# Shaping a minibinder against a Pseudomonas UspA domain protein

The target is a UspA domain-containing protein from Pseudomonas, and the sequence here may be just one domain of it.

Target sequence: MTAVQRVLLPDTNQSPAHVTKGIQIANDLCKASGLTEVIFLIPTKDSLTSGSLHQALGETILSAMMKGQPVKLPCGAQMRCETKRTLKWVSTPSVLIAVFAGQSMMDKIDSLQNLAAVVAVPWTPDAIESWVKTWSPQVLGQPTKLGKAAKAALHPS

Starting binder, 84 residues: SPGVVEITLPMLLYFFLKELLELYKARDQIFSADELREYRREGRALAREARTPENKRLVRQGFGVLRRAARHRRRMLRRAARAQ

Modelled complex:
Amino acid sequence: MTAVQRVLLPDTNQSPAHVTKGIQIANDLCKASGLTEVIFLIPTKDSLTSGSLHQALGETILSAMMKGQPVKLPCGAQMRCETKRTLKWVSTPSVLIAVFAGQSMMDKIDSLQNLAAVVAVPWTPDAIESWVKTWSPQVLGQPTKLGKAAKAALHPS
Amino acid sequence: SPGVVEITLPMLLYFFLKELLELYKARDQIFSADELREYRREGRALAREARTPENKRLVRQGFGVLRRAARHRRRMLRRAARAQ
């Protein structure tokens, strides 16, 4: 039995950088484990029209996803776009990137078989609290912040 | 060829760094010294492997972002120090 590796990118506010980091992590996991399939899971196809995904991926990648074309990752794995409605089952060991994730998406993901890893990129830090409590995922992508005193000095009132 | 769209490592690094710098600026955050060191290391490894003019250009643009990130970090630390 192979345990599912679970990763959280928590400081997102729908940040384009965290989507790009999610793809990078999925690529690294596929390279490390010899996996050939990545699922880019979004709530609905309308998510592909968001400005944040355009900023993260550019027009060429998004156009391919809208047309249902696979995207080849640097390691050679193929990334396909699915929605919560279109993803029925996973037949090949895969890494899944949960983009704009909310709790209902994570519940669906938890019902799937053959996931080697899940990379969660939630809508907001609180959107998937129950999933985080349940699984205690590895947290990545937290930025360095200026301390409270330093931040106050930059923006005096 | 038609029907195959690729993401490359230089593309991932450039887009990631570009968008991360904008996020940090918007949130009054900075790259740490360790982050800059790590991303420069990644950029140098990609520079050694980049073979096409397009990939070489993307690596250069990534280093450009890292220079801007370092300037942003220096500016913010100087402002914090002056307010002490």
């Amino acid at each position: 039995m192979t345990a599912v590796q679970r990763v959280l990118l928590p400081d997102t506010n729908q940040s384009p950088a965290h989507v790009t980091k999610g793809i990078q992590i999925a690529n690294d996991l596929c390279k490390a484990s010899g996996l050939t399939e990545v699922i880019f899971l979004i709530p609905t196809k309308d998510s592909l029209t968001s400005g944040s995904l355009h900023q993260a991926l550019g027009e060429t990648i998004l156009s391919a996803m809208m047309k249902g074309q696979p995207v080849k990752l640097p390691c050679g794995a193929q990334m396909r776009c699915e929605t919560k409605r279109t993803l029925k089952w996973v037949s090949t060991p895969s890494v899944l990137i949960a983009v704009f994730a909310g709790q209902s998406m994570m519940d669906k993901i938890d019902s799937l078989q053959n996931l080697a890893a899940v990379v969660a990129v939630p809508w907001t830090p609180d959107a998937i609290e129950s999933w985080v409590k349940t699984w205690s995922p590895q947290v990545l992508g937290q930025p360095t912040k200026l301390g409270k005193a330093a931040k106050a000095a930059l923006h005096p009132s | 060829s038609p029907g195959v769209v690729e993401i490359t490592l230089p593309m991932l690094l450039y887009f990631f760094l570009k968008e991360l710098l904008e996020l940090y600026k918007a949130r009054d955050q900075i790259f740490s010294a360790d982050e800059l060191r790590e991303y420069r290391r990644e950029g140098r490894a990609l520079a050694r492997e980049a073979r096409t003019p397009e990939n070489k250009r993307l690596v250069r643009q990534g280093f450009g972002v890292l220079r801007r990130a370092a300037r942003h970090r220096r500016r913010m630390l100087r402002r914090a120090a002056r307010a002490q």

The site includes a target strand around K72, a helical surface from A17 to Q24, another from H54 to A64, and loops around D11 and T144. Binder strand 1 pairs with the target strand, binder helix 1 lies across the helical surfaces, and the loop after it reaches toward target T144. All structures and outcomes here are model predictions, untested by experiment.

Each trial starts from the best design so far and is compared with it. Residues belong to the binder unless marked as the target's.

## Helix 1 and the paired strand

Would F15->M be predicted to mature affinity? No, computed affinity stays about flat, and F15 is retained. This helix 1 phenylalanine only grazes target T20, Q55 and A56, while the flexible methionine settles against target L57. The pose shifts, so that V5 gains target V71 and I7 loses target L73, changes that may offset each other.

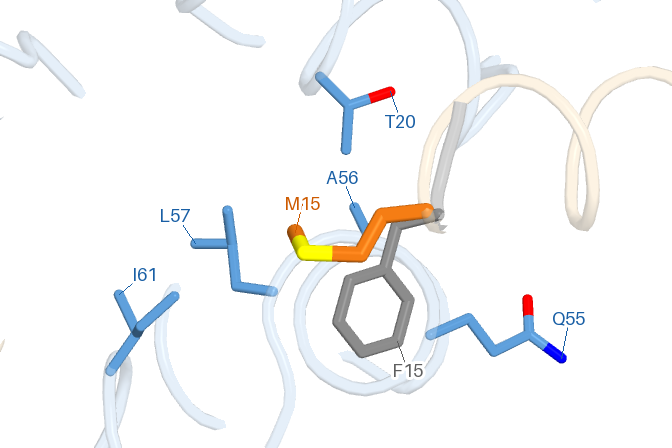
F15->M near target Q55, A56 and L57, with the old side chain gray, the new one orange and target residues blue. In every panel, a dashed line is a polar contact in that particular model; the text follows the consensus of the predictions, so the two can differ.

Does L9->A compromise predicted binding? No, it is an improvement, and A9 is carried forward. Both residues rest against target P74 from helix 1. A methyl group seems sufficient beside the proline ring, though the contacts do not explain why it does better.

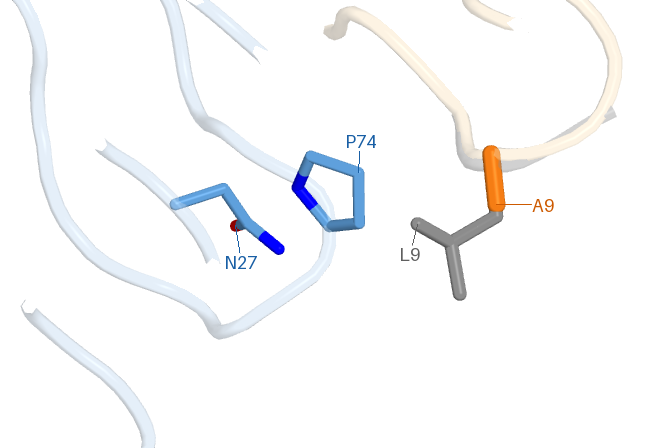
L9->A beside target N27 and P74.

Should I7->S be considered a gain-of-binding variant in the model? No, predicted binding falls sharply, and no reliable pose emerges. I7 lies against target I61, V71 and L73 while its backbone hydrogen-bonds to that of target K72. Small, polar serine probably cannot cover this hydrophobic patch or support the strand pairing.

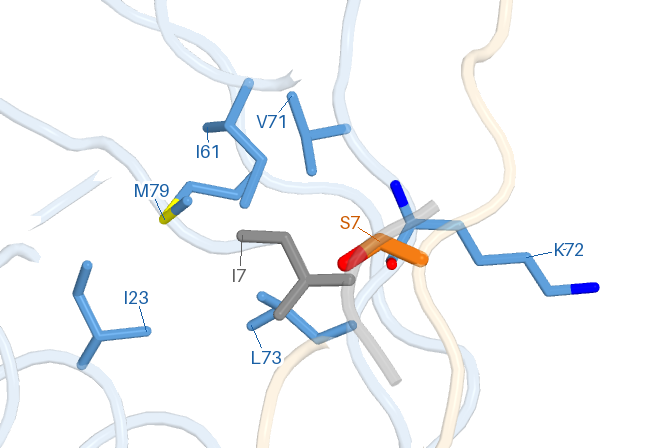
I7->S among target I61, V71, K72 and L73.

## The loop after helix 1, and the strand

Would R27->K + R79->I be expected to mature affinity? No, predicted affinity is about level, and neither replacement is kept. In helix 1, R27 leans on target T12, whereas lysine forms a salt bridge with target D11. In helix 3, isoleucine lets go of target L154, which R79 touches. A gain and a loss may cancel, or both may matter little.

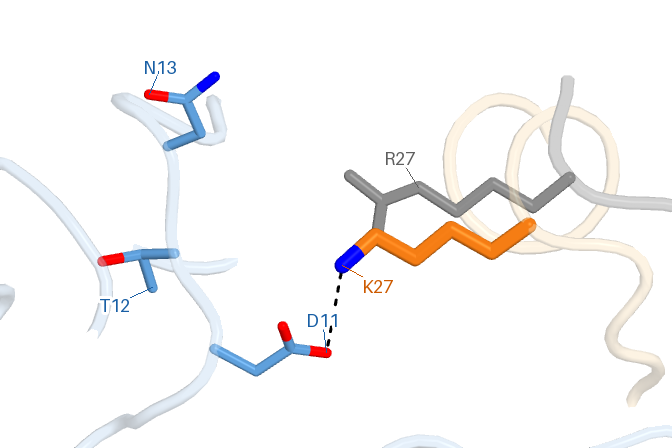
R27->K near target D11, T12 and N13.

Does S32->F compromise computed binding? Yes, severely, and the model cannot place the binder with confidence. The loop serine sits against target T144. A large aromatic ring may crowd that spot or disturb the shape of the binder's loop.

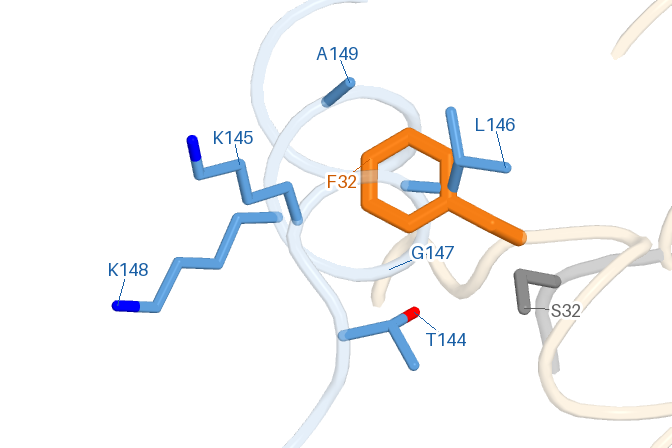
S32->F laid onto the earlier design's pose, near target T144, K145 and L146.

Is I7->H + E35->V predicted to gain binding? No, it loses a great deal and has no dependable pose. E35, in helix 2, only brushes target T144, while I7 covers target I61, V71 and L73. Given the serine result, a polar ring on that patch is the likelier cause, although this trial cannot separate the replacements.

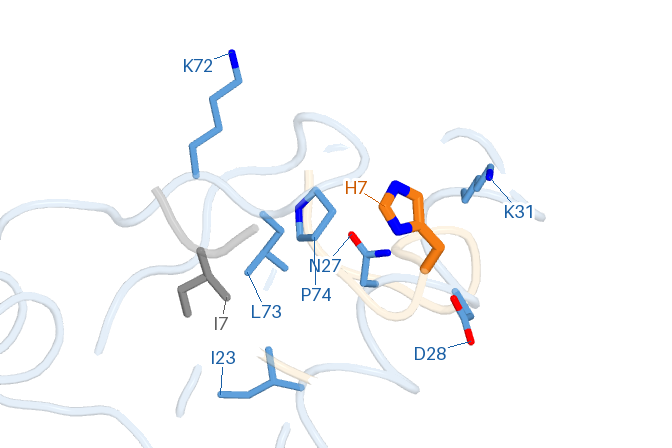
I7->H laid onto the earlier design's pose, near target I23, K72 and L73.

Would Y24->L count as affinity-maturing in the model? No, predicted affinity is essentially unchanged, and Y24 stays. The helix 1 tyrosine lies against target P143, while leucine just reaches target T144. The contact between ring and proline appears dispensable.

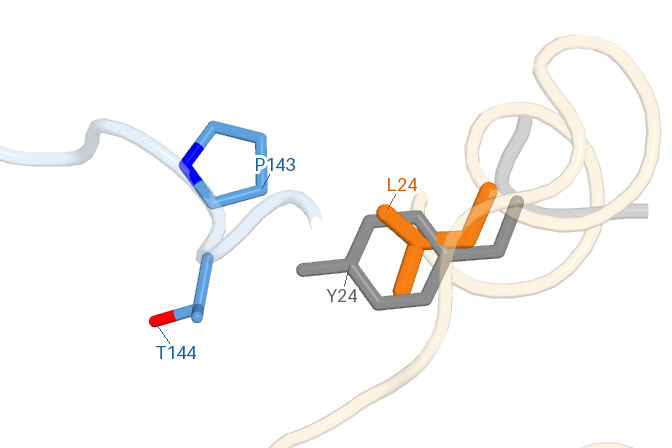
Y24->L beside target P143 and T144.

Does I30->V compromise the expected binding? Yes, it does. This loop isoleucine lightly touches target L146 and G147, and the shorter valine keeps no consistent contact. F15 also loses its hold on target L57, so the missing methyl group may affect how the whole binder sits.

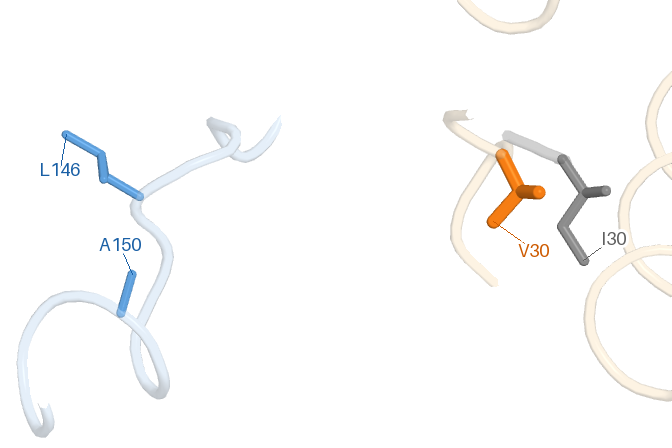
I30->V near target L146 and A150.

Should V5->D + A9->L be read as a predicted gain of binding? No, it is a heavy loss, with no trustworthy pose. V5 nestles against target A64 and V71 and pairs with the backbone of target K72, while A9 meets target P74. Restoring L9 makes this the starting design plus D5, which points to the aspartate. Burying a charge against nonpolar side chains is costly, and aspartate also suits strands poorly.

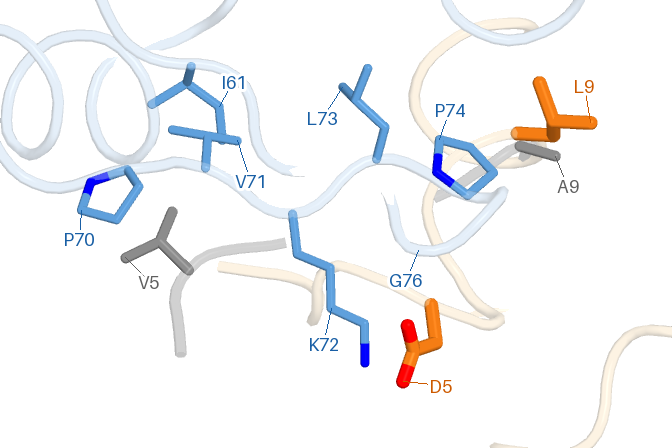
V5->D + A9->L laid onto the earlier design's pose, near target I61, V71, K72 and P74.

## Along the face of helix 1

Would L12->M + S32->I be expected to mature affinity? No, computed affinity erodes badly. Methionine keeps the leucine's contacts with target I23, Q24 and P74 and adds target N27, and isoleucine still meets target T144. However, A9 leaves target P74 and F16 leaves target A17. Helix 1 may be seated less well, but neither replacement can be blamed alone.

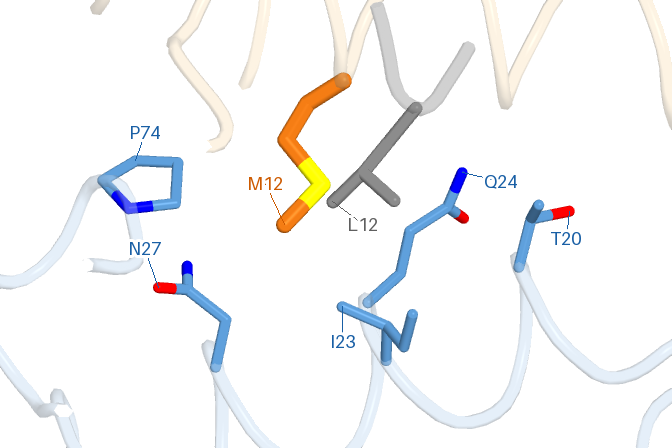
L12->M among target I23, Q24, N27 and P74.

Does F15->R + Q29->E compromise modelled binding? No, it improves it, and both replacements are carried forward. F15 rests on target A56 and L57. Arginine keeps the L57 contact and adds a hydrogen bond to the backbone of target Q55, plausibly because its hydrocarbon stem can pack while its tip donates to a carbonyl. In the loop, E29 sits more firmly on target G147 than glutamine does, and the R27 backbone gains a hydrogen bond to target K151. The credit belongs to the pair.

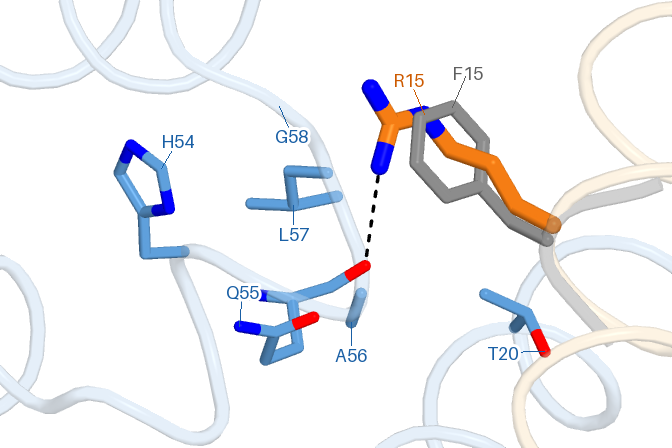
F15->R beside target Q55, A56 and L57.

Is L12->V + A83->R a gain-of-binding variant by prediction? No, it loses heavily. L12 spans target T20, I23 and Q24, but valine reaches only Q24. In helix 3, position 83 trades a faint contact with target A153 for faint ones with target L154 and H155. S32 also loses target T144, and R79 loses target L154. Valine's short reach and weaker helix preference are plausible causes, though R83 may contribute.

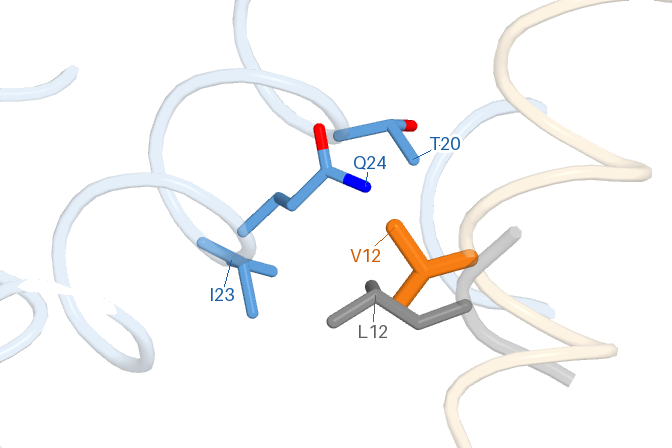
L12->V near target T20, I23 and Q24.

Would F16->W + E19->D be predicted to mature affinity? No, computed affinity drops steeply, and the pose becomes uncertain. F16 lies across target A17, T20 and K21, and E19 meets target P16, A17 and Q55. Tryptophan may be too bulky, or aspartate may hold its charge too close to this surface. The trial does not tell these apart.

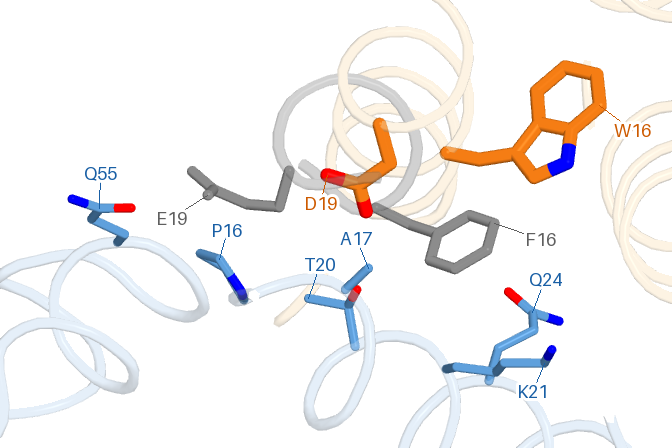
F16->W + E19->D near target P16, A17, T20, K21 and Q55.

Does R27->A compromise predicted binding? Yes, it weakens it. R27 now makes a salt bridge with target D11 and hydrogen-bonds to its backbone, besides the bond to target K151. Alanine gives these up and rests on target A149. The pose shifts: Y24 picks up target K145 and A149, and the I30 backbone bonds to target K145, while S32 and R79 lose target T144 and L154. Together with the tolerated lysine, this suggests that a positive charge belongs here.

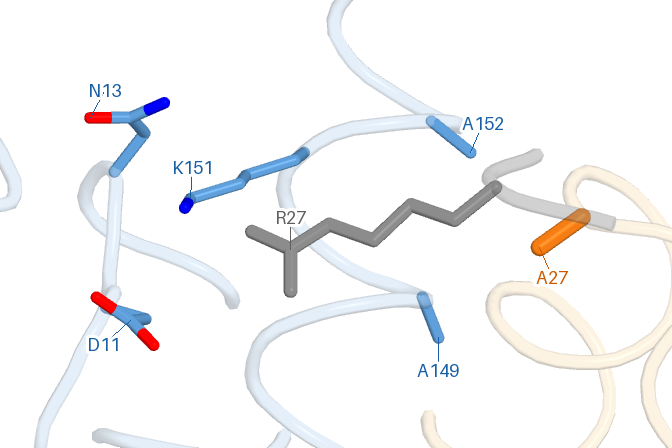
R27->A near target D11, A149 and K151.

Should E19->G be considered a gain-of-binding variant in the model? Yes, it gains predicted binding, and G19 is carried forward. The glutamate presses against target P16, A17 and Q55, whereas glycine only skims A17. V5 also loses target I61, and S32 loses target T144, so added contact cannot explain the gain. Removing a charged side chain from a tight spot may outweigh glycine's usual cost in a helix.

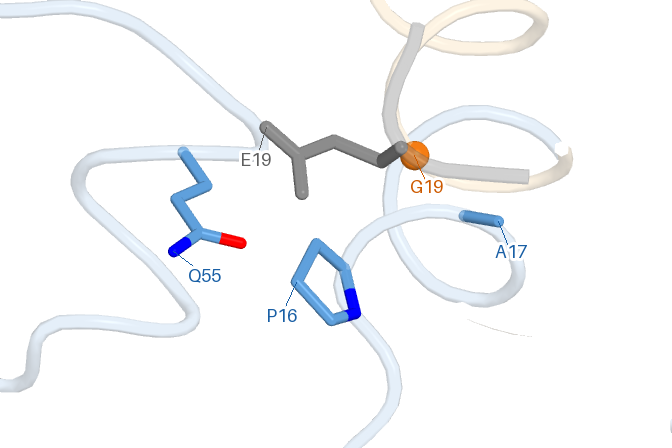
E19->G beside target P16, A17 and Q55.

## Where strand 1 meets helix 1

Would I7->W + T8->F be expected to mature affinity? No, predicted affinity erodes greatly. Tryptophan keeps the pairing with target K72 and the contacts with target I61 and V71, and extends to target I23, L57 and M79. Loop position 8 stays at the fringe of target P74 with either residue. The broader contact does not pay off, perhaps because the indole overfills the patch, though F8 could also be responsible.

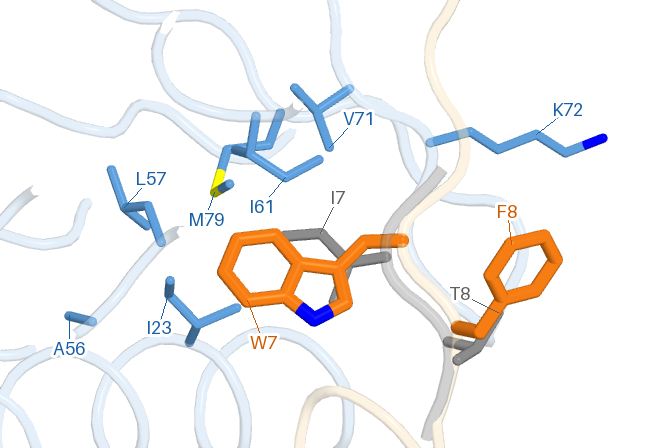
I7->W + T8->F near target I23, L57, I61, V71 and M79.

Does T8->S + F16->Y compromise computed binding? No, it roughly matches the best design so far, and neither replacement is kept. Serine, like threonine, hardly touches target P74. Tyrosine stays on target A17, T20 and K21 but loses target Q24, while E29 gains target K151. The surface seems to accept either six-membered ring.

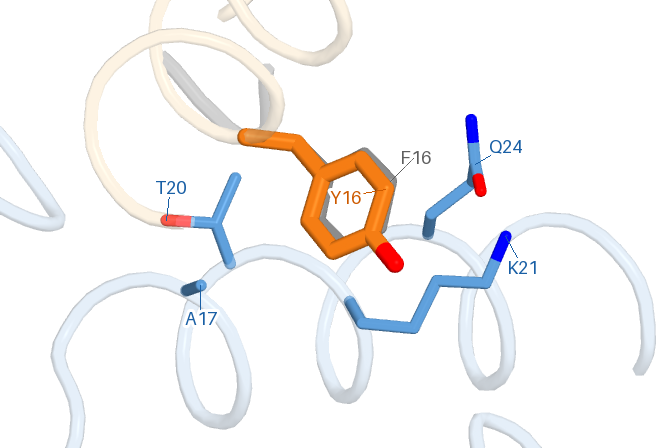
F16->Y against target A17, T20, K21 and Q24.

Is L12->R predicted to gain binding? No, it loses a great deal, and no convincing pose is found. L12 fits among target I23, Q24 and P74. Arginine probably forces a long, charged group into a largely nonpolar space that suits leucine's shape.

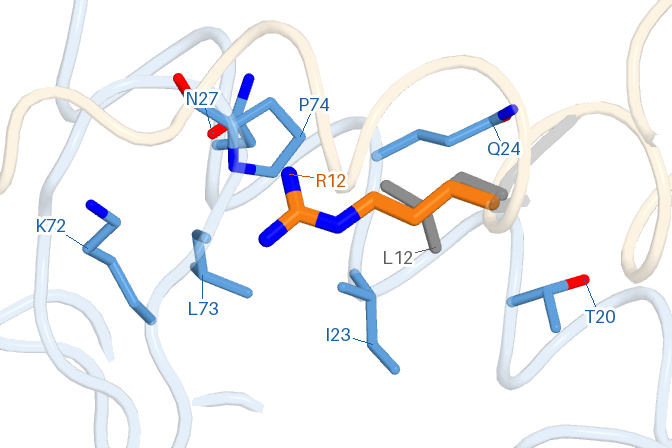
L12->R laid onto the earlier design's pose, near target I23, Q24 and P74.

## The interface as a whole

The best design overall carries L9->A + F15->R + E19->G + Q29->E. It has a confidently modelled interface and is predicted to bind far better than the start.

Final sequence: SPGVVEITAPMLLYRFLKGLLELYKARDEIFSADELREYRREGRALAREARTPENKRLVRQGFGVLRRAARHRRRMLRRAARAQ

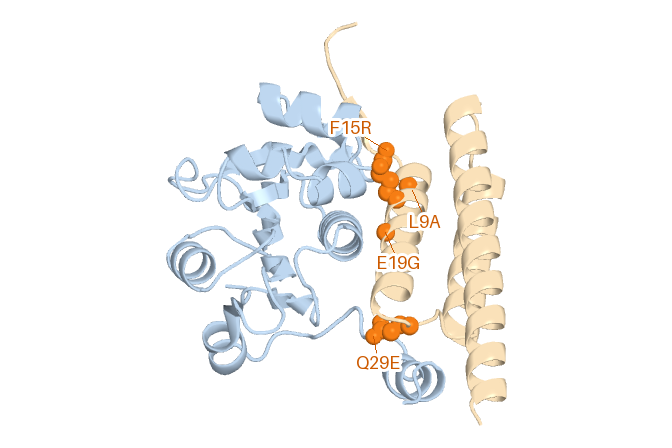
The final complex, with the target pale blue, the binder pale orange and side chains that differ from the start as orange spheres.

The predictions favor a binder strand paired with target K72, with medium-sized, branched hydrophobic residues at V5 and I7 covering target I61, A64 and V71. Along helix 1, they favor leucine at position 12 against target I23, Q24 and P74, and phenylalanine or tyrosine at position 16 over target A17, T20 and K21. Small residues do better at position 9, beside target P74, and at position 19, beside target A17.

Around this core, the predictions favor a positive residue at position 27 for target D11, and R15 reaching the backbone of target Q55 in combination with E29 on target G147. They also support keeping I30 and S32 in the loop. They argue against polar or charged residues at positions 5, 7 and 12, against a bulky hydrophobic residue at position 32, and against enlarging side chains merely to touch more of the target.